# Fitting a minibinder to a charged, polar surface

How does a small protein grip a surface made largely of lysine, arginine, glutamine and asparagine? Such side chains are flexible and comfortable in water, so a binder must offer them partners that repay the cost of leaving it. That is the problem at this site on a BZIP domain-containing protein from Pseudomonadota. All structures and binding effects here are computed, not measured in a laboratory.

Target sequence: MTAVHLEDKDEILFRQIHPSFIQDGELSSQPFTPTSQAFAPTPKDEGYLSVDRSSMTSAGDSYRLFTSNGHASSAVYGVTVGEFCEQAIACIQAPIQASENQTANPAHALADYNPHKSGQQKNKAKRLKQRAIARGRLHP

Starting binder, 94 residues: MTREEARELLRRAVDIDAQGGDLSEARIEALRELILGSGNEALAEAFAENEEYPDPLFFMYDVVEDRGYDVKPGEESAEARDRFVEAQLEILEE

Predicted structure:
């Protein structure tokens, strides 16, 4: 199945910020904002960063769905499709079907970091964090 | 900087990254100086001229990986982080 890419460069993609990535002091260059690692895939993510499409949901609804499924989030930030594209990161439609008590999420998408080496992914995440912080916290 | 001071600098940076943190500007500058002033002139030139790796720690992660060391950043035990730091020191001293 061929991936369906997101084409609207102005579309904001919502990113849930795990509480462990909002730190103050030495561990964050801007206290009480996300570290760059909130914008990088973890090893378990297999090179994909999970986001929700602003064309299909709101920051608040994205947060409520995510946390209602038992996941931790302290905030929602946004990165546009165009901002990912500037970093050579394609964004792909990836709707989630309802399953074993997981609510469907038709707004779900994936930012694909797989073409890039681990260090490159982390450098790109640092740049994307700056864009997200400049846009501001979207939820609460 | 002595080898022991370099090890401590590298280890602290790796530990901050493993905890999900970002490096301070002071640590980034210290790491930049370590790479640019290393005995490995080819490495220093590669770092100085690249535009893809402004962060020296992440530059070194890819260099270690390209050299085939069996270590990965960020998710490893303290022992694995020690081996990762040692690999970086070996590369800097080439």
């Amino acid at each position: 199945m061929t991936a369906v890419h997101l084409e609207d460069k102005d579309e904001i993609l919502f990113r849930q910020i795990h509480p462990s990535f909002i730190q103050d002091g030495e561990l964050s260059s801007q206290p009480f904002t996300p570290t760059s690692q909130a914008f990088a895939p973890t090893p378990k993510d297999e090179g994909y960063l999970s986001v929700d499409r602003s064309s299909m949901t709101s920051a608040g609804d994205s947060y409520r769905l995510f946390t209602s499924n038992g996941h931790a989030s302290s905030a929602v930030y946004g990165v546009t499709v165009g901002e990912f594209c500037e970093q050579a990161i394609a964004c792909i439609q990836a709707p989630i079907q309802a399953s074993e008590n997981q609510t469907a999420n038709p707004a779900h998408a994936l930012a694909d970091y797989n073409p890039h080496k681990s260090g490159q992914q982390k450098n790109k995440a640092k740049r994307l964090k700056q864009r997200a912080i400049a846009r501001g916290r979207l939820h609460p | 900087m002595t080898r022991e001071e370099a090890r401590e600098l590298l280890r602290r940076a790796v530990d901050i990254d493993a905890q999900g943190g970002d490096l301070s500007e002071a640590r980034i500058e210290a790491l930049r100086e370590l790479i640019l002033g290393s005995g490995n002139e080819a490495l220093a030139e590669a770092f100085a001229e690249n535009e893809e790796y402004p962060d020296p720690l992440f530059f070194m992660y890819d260099v270690v990986e390209d050299r085939g060391y069996d270590v990965k950043p960020g998710e490893e035990s303290a022992e694995a982080r020690d081996r990762f730091v040692e690999a970086q020191l070996e590369i800097l001293e080439e």

Each mutant is built from, and compared with, the baseline: the best design so far. Substitutions are always in the binder.

## D22→P/R27→E

Is D22→P/R27→E a gain-of-affinity pair?

Prediction: No, it reduces affinity.

The binder's loop residue D22 hydrogen-bonds to the target's S36 and L27 and forms a salt bridge with its K129, while R27, in helix 2, pairs with the target's E26. Neither replacement keeps a lasting contact, and the binder docks differently. Proline lacks both a charge and a backbone NH, which could matter, but either substitution may be responsible.

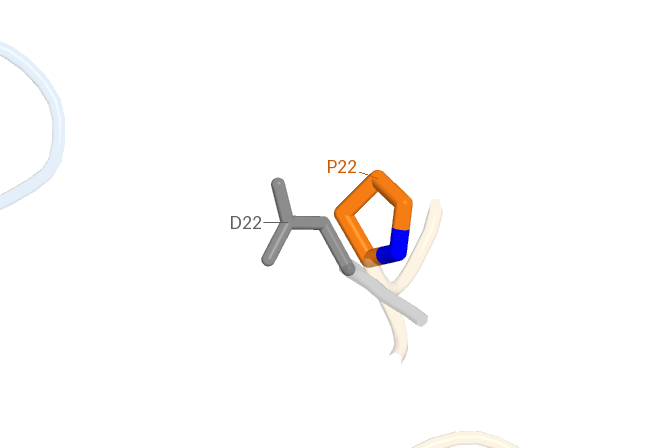
D22→P with the old binder laid onto the new pose, old side chain gray and new orange; target residues, blue in these close-ups, are too distant to be drawn. Dashes in these pictures mark polar contacts in a single prediction; a bond that most other predictions lack is treated as absent in the text.

## D17→A/S24→Y

Does D17→A/S24→Y weaken or strengthen association with the target?

Prediction: It weakens it greatly.

D17, in helix 1, hydrogen-bonds to the target's Q37 and pairs with its K122; loop residue S24 only grazes the target's E26. The mutant cannot be placed reliably. Losing the carboxylate is a plausible cause, though the bulky tyrosine may also interfere.

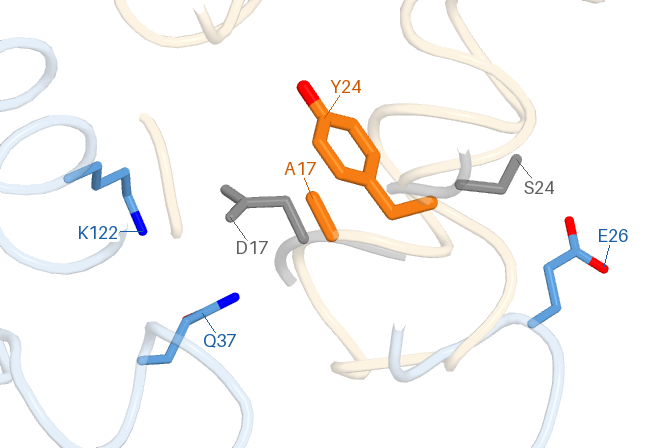
D17→A/S24→Y laid onto the earlier design's pose, with target E26, Q37 and K122.

## R27→E/L36→E

Would R27→E/L36→E be a step backward for this binder?

Prediction: No, more like standing still.

The salt bridge from R27 to the target's E26 disappears, and position 36, also in helix 2, stays off the interface. That bridge seems dispensable, which makes D22→P the likelier culprit in the first mutant.

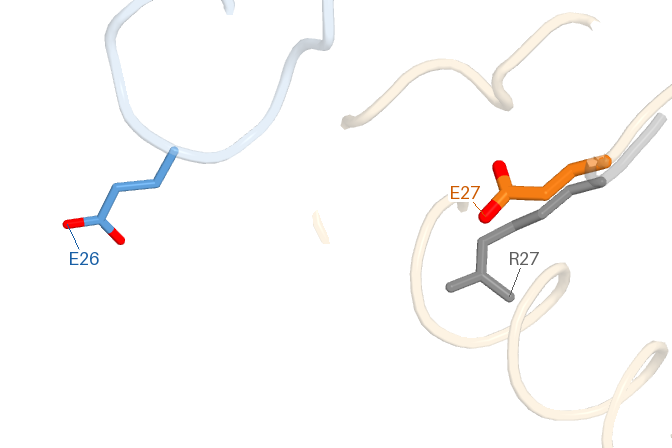
R27→E beside target E26.

## F58→Y/P73→A

Does F58→Y/P73→A bring a gain of affinity?

Prediction: Yes, affinity improves.

F58, in helix 4, lies against the target's G119, K122 and N123. Tyrosine keeps that footing, reaches the target's K126 and hydrogen-bonds to its Q37: a ring with a polar tip seems suited to this rim. Position 73, in helix 5, makes no lasting contact, but removing proline could adjust the backbone. The binder's E65 also gains a hydrogen bond to the target's S118 backbone, and E75 a salt bridge to its K122. Credit cannot be divided, and both substitutions enter the baseline.

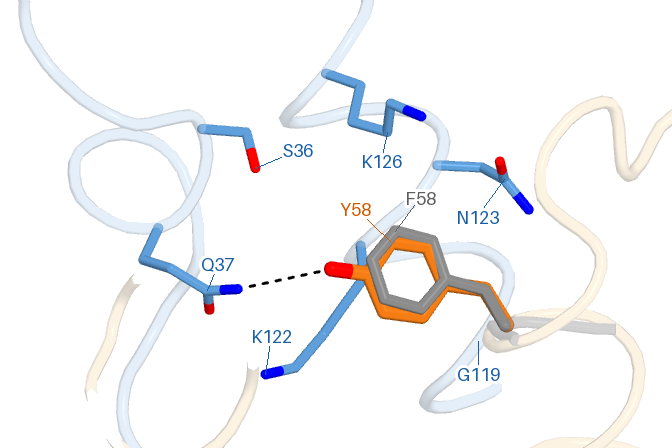
F58→Y among target Q37, G119, K122, N123 and K126.

## P54→D/A87→I

Does P54→D/A87→I weaken or strengthen the association?

Prediction: It strengthens it.

Loop residue P54 merely rests against the target's N123. Aspartate hydrogen-bonds to that residue through backbone and side chain, and forms a salt bridge with the target's R127. These gains probably outweigh losses elsewhere, including hydrogen bonds from the binder's G21 and Y53 to the target's Q37 and Q120, respectively. Position 87, in helix 6, is off the interface, though an indirect effect is possible. Both substitutions are carried forward.

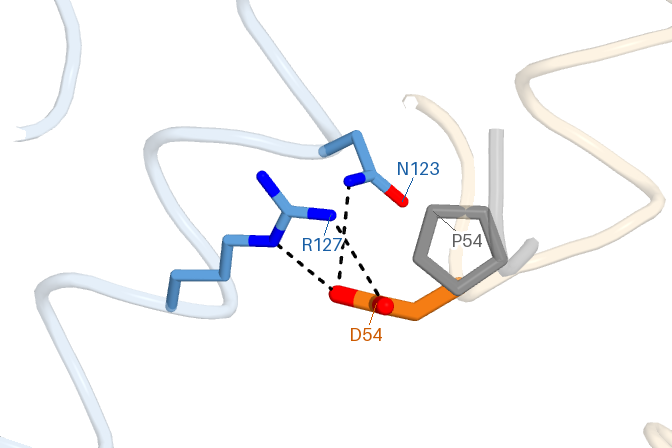
P54→D with target N123 and R127.

## D55→E/D62→N

Would D55→E/D62→N set the binder back?

Prediction: Yes, binding worsens sharply.

At loop position 55, glutamate preserves the backbone hydrogen bond to the target's N123 and the salt bridge to its K126. D62, in helix 4, hydrogen-bonds to the backbone of the target's S118, G119 and Q120, whereas asparagine only brushes the target's K117. A carboxylate is well suited to the exposed NH groups where a helix begins, so its loss is the likelier cause.

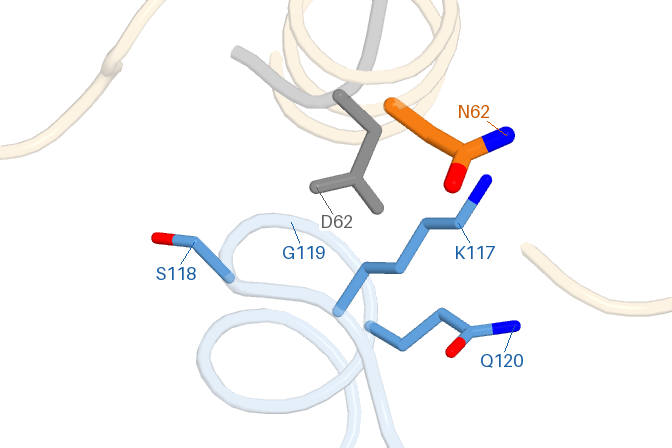
D62→N beside target K117, S118, G119 and Q120.

## G20→S/E51→R

Is G20→S/E51→R a gain-of-affinity pair?

Prediction: No, affinity is essentially unchanged.

Serine keeps the backbone hydrogen bond from G20 to the target's T35 and adds contact with its F21 and Q37. In another loop, E51 hardly reaches the target's R127, while arginine bonds to it through the backbone. Added contacts need not improve a design, and the baseline stays.

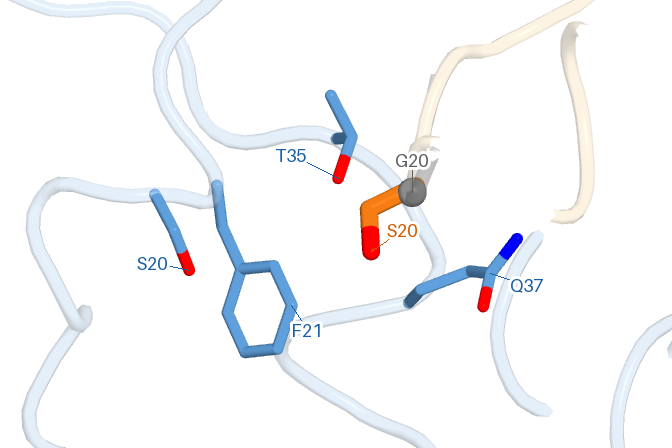
G20→S near target F21, T35 and Q37.

## G20→D/D62→N

Does G20→D/D62→N loosen or tighten the association?

Prediction: It loosens it considerably.

Aspartate at 20 makes the same contacts that serine did. N62 hydrogen-bonds to the target's K117 but again gives up the backbone of its S118, G119 and Q120. Suspicion of D62→N grows, although the new charge at 20 may contribute.

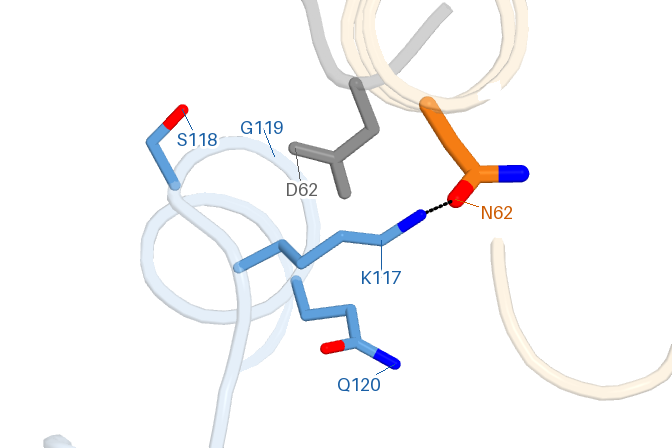
D62→N with the target stretch from K117 to Q120.

## D22→N/Y58→R

Would D22→N/Y58→R be a step backward?

Prediction: Yes, a long one.

No dependable pose emerges. Asparagine removes the charge that pairs D22 with the target's K129. Arginine replaces the ring lying against the target's G119, K122 and N123, and brings positive charge to an already basic patch. Either could do the damage.

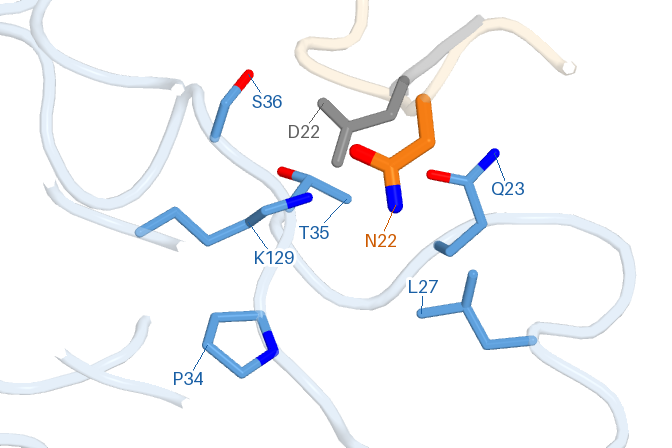
D22→N laid onto the earlier design's pose, near target T35, S36 and K129.

## Y53→F/E65→D

Does Y53→F/E65→D raise affinity?

Prediction: No, it stays about level.

Loop residue Y53 leans on the target's Q120; phenylalanine does too, and also meets its G119 and N123. In helix 4, the shorter aspartate loses the hydrogen bonds from E65 to the target's S118. Either both changes matter little or they offset each other.

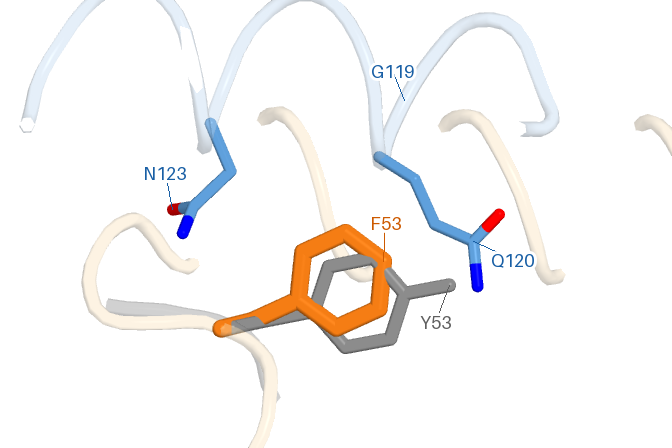
Y53→F against target G119, Q120 and N123.

## A44→E/Y58→S

Does A44→E/Y58→S weaken or strengthen the association?

Prediction: It weakens it severely.

Position 44, in helix 3, stays clear of the target. Serine at 58 still touches the target's G119 but loses its K122 and N123, and the binder's G20 and D22 slip off the target's T35. The ring probably fills space that a small side chain cannot.

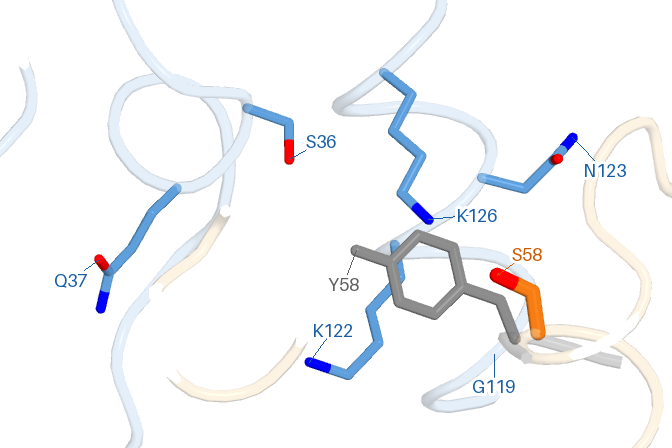
A44→E/Y58→S, showing position 58 with target G119, K122 and N123.

## D54→E/D62→N

Would D54→E/D62→N be a setback?

Prediction: Yes, binding is much worse.

E54 keeps the salt bridge to the target's R127 but drops the hydrogen bonds to its N123, perhaps because it is too long. N62 once more fails to bond to the target's backbone. Every mutant carrying D62→N has fared badly, each with a different companion substitution.

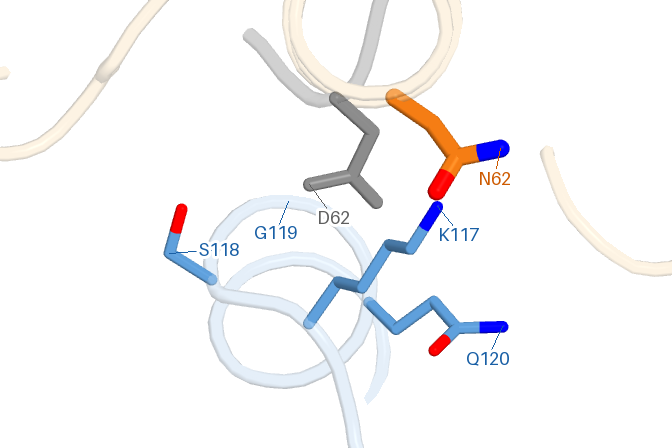
D62→N facing target K117, S118, G119 and Q120.

## D22→R/D54→P

Is D22→R/D54→P a gain-of-affinity pair?

Prediction: No, it reduces affinity drastically.

The mutant has no trustworthy placement. Arginine puts a positive charge where D22 paired with the target's K129, and restoring proline removes the acid that engaged its N123 and R127. Both loops plausibly suffer.

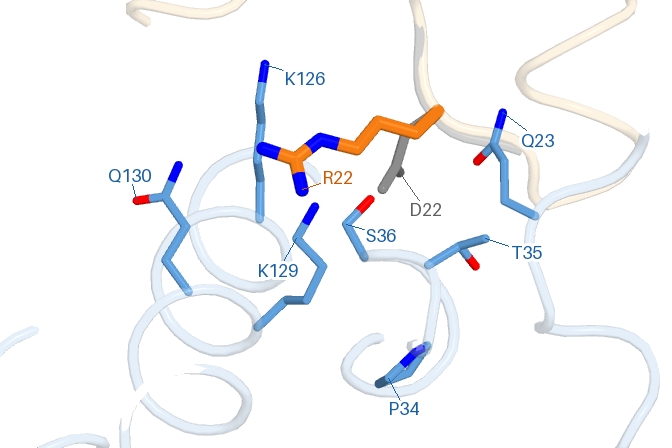
D22→R laid onto the earlier design's pose, near target S36, K126 and K129.

## D17→S/D54→S

Does D17→S/D54→S weaken or strengthen the association?

Prediction: It weakens it greatly.

The binder's S17 loses the target's Q37 and only skims its K122, while S54 scarcely reaches its N123 and R127. Salt bridges and hydrogen bonds vanish at both positions, suggesting that a short, neutral hydroxyl cannot stand in for at least one of these carboxylates.

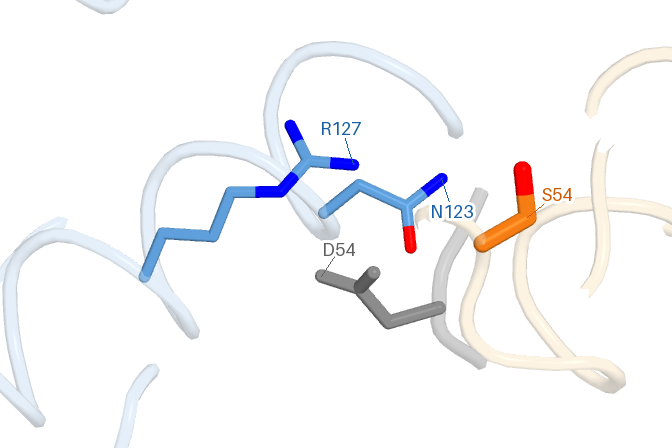
D54→S with target N123 and R127.

## E52→D/D55→R

Would E52→D/D55→R be a step backward?

Prediction: Yes, binding worsens.

At loop position 52, aspartate retains the backbone hydrogen bonds to the target's N123 and R127 and adds one to its Q120. R55 loses the hydrogen bond to the target's N123 and the salt bridge to its K126, probably through like-charge repulsion. The binder's G20 and D22 also let go of the target's T35.

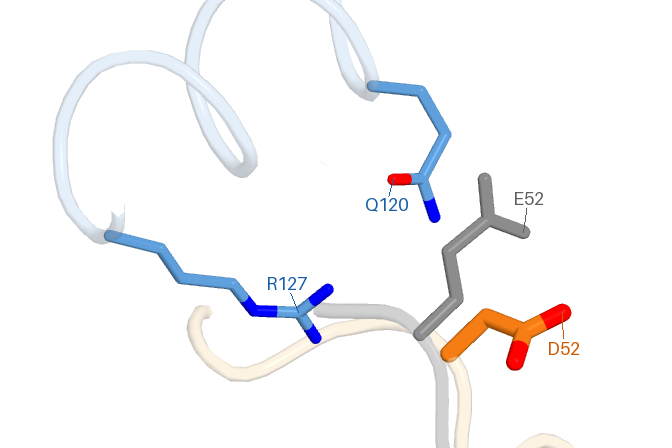
E52→D with target Q120 and R127.

## D55→E/D66→I

Does D55→E/D66→I improve affinity?

Prediction: No, affinity is about the same.

E55 again holds the target's N123 and K126. In helix 4, isoleucine trades the salt bridge from D66 to the target's K117 for nonpolar contact with that lysine. Since D55→E is tolerated here, the loss with D55→E/D62→N points still more firmly to position 62.

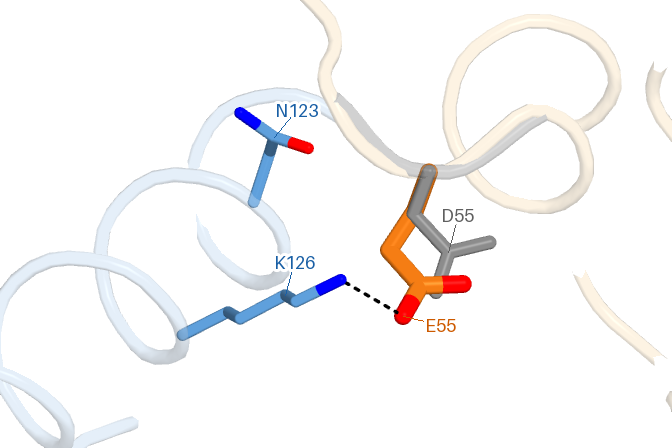
D55→E with target N123 and K126.

## E75→M/Q88→M

Does E75→M/Q88→M weaken or strengthen the association?

Prediction: It does neither.

Methionine at 75, in helix 5, gives up the salt bridge to the target's K122, and position 88, in helix 6, remains away from the target. That lysine is also paired with the binder's D17, which may make E75 redundant.

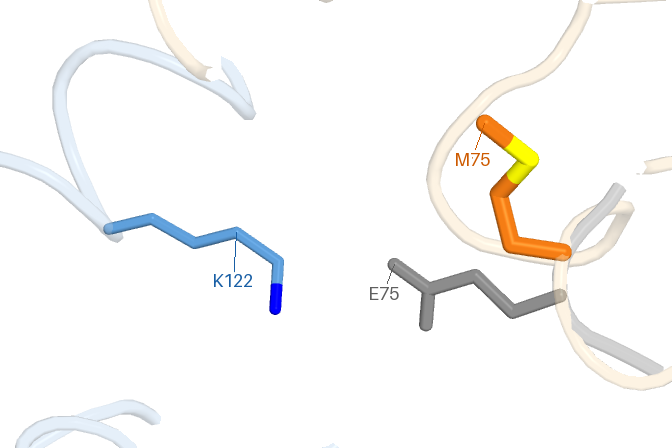
E75→M beside target K122.

## D54→Y/D55→Y

Would D54→Y/D55→Y be a step backward?

Prediction: Yes, binding deteriorates sharply.

Y54 abandons the target's N123 and R127 and lies against its Q120. Y55 keeps the backbone bond to the target's N123, touches its K126 and hydrogen-bonds to its Q130, but neither tyrosine can form a salt bridge. Aromatic contact seems a poor exchange for charge here.

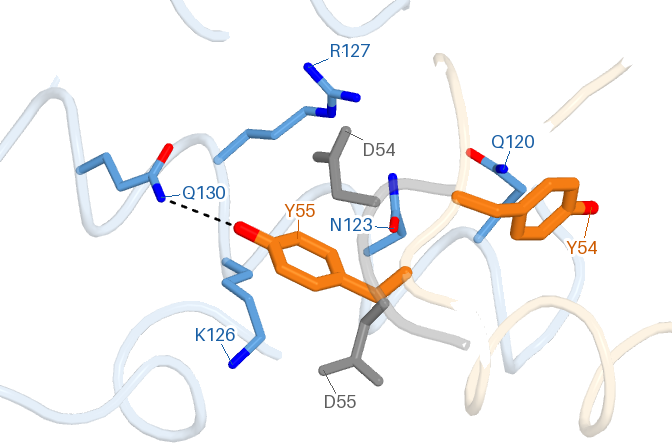
D54→Y/D55→Y with target Q120, N123, K126, R127 and Q130.

## The resulting design

The best design is the starting binder with P54→D/F58→Y/P73→A/A87→I. It is predicted to bind far better than the start, and its interface is modelled with confidence.

Final sequence: MTREEARELLRRAVDIDAQGGDLSEARIEALRELILGSGNEALAEAFAENEEYDDPLYFMYDVVEDRGYDVKAGEESAEARDRFVEIQLEILEE

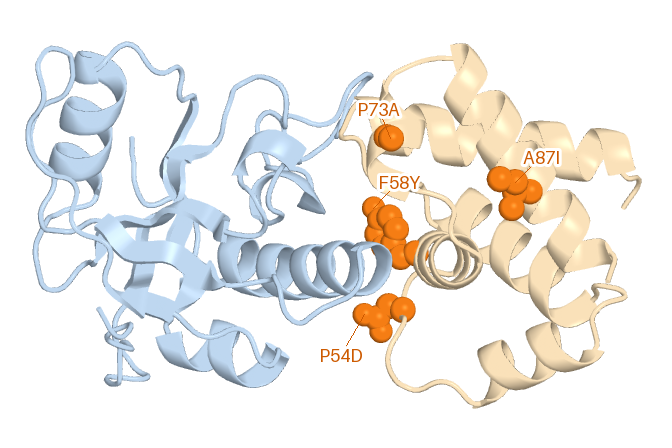
The whole final complex, target pale blue and binder pale orange, with the side chains that differ from the start as orange spheres.

## What does this target want from a binder?

The predictions favor precisely placed carboxylates around an aromatic ring, though paired substitutions make each position's role an inference. The binder's D62 meets the target's backbone from S118 to Q120. D54 engages the target's N123 and R127, and an acid at 55, aspartate or glutamate, pairs with its K126. At the other end, D17 links the target's Q37 and K122, while D22 links its S36 and K129. Between them, position 58 favors a ring, tyrosine in the best design, against the target's G119, K122 and N123.

The binder's Y53 and Y61 add packing, and its G20 and E52 supply backbone hydrogen bonds. The side-chain contacts of its R27, E65, D66 and E75 appear negotiable.

The predictions argue against neutralizing the central acids, even with an asparagine of similar size, against arginine at 22, 55 or 58, and against shrinking the ring at 58. They favor a binder that keeps each central acid within reach of its partner over one that simply adds contacts.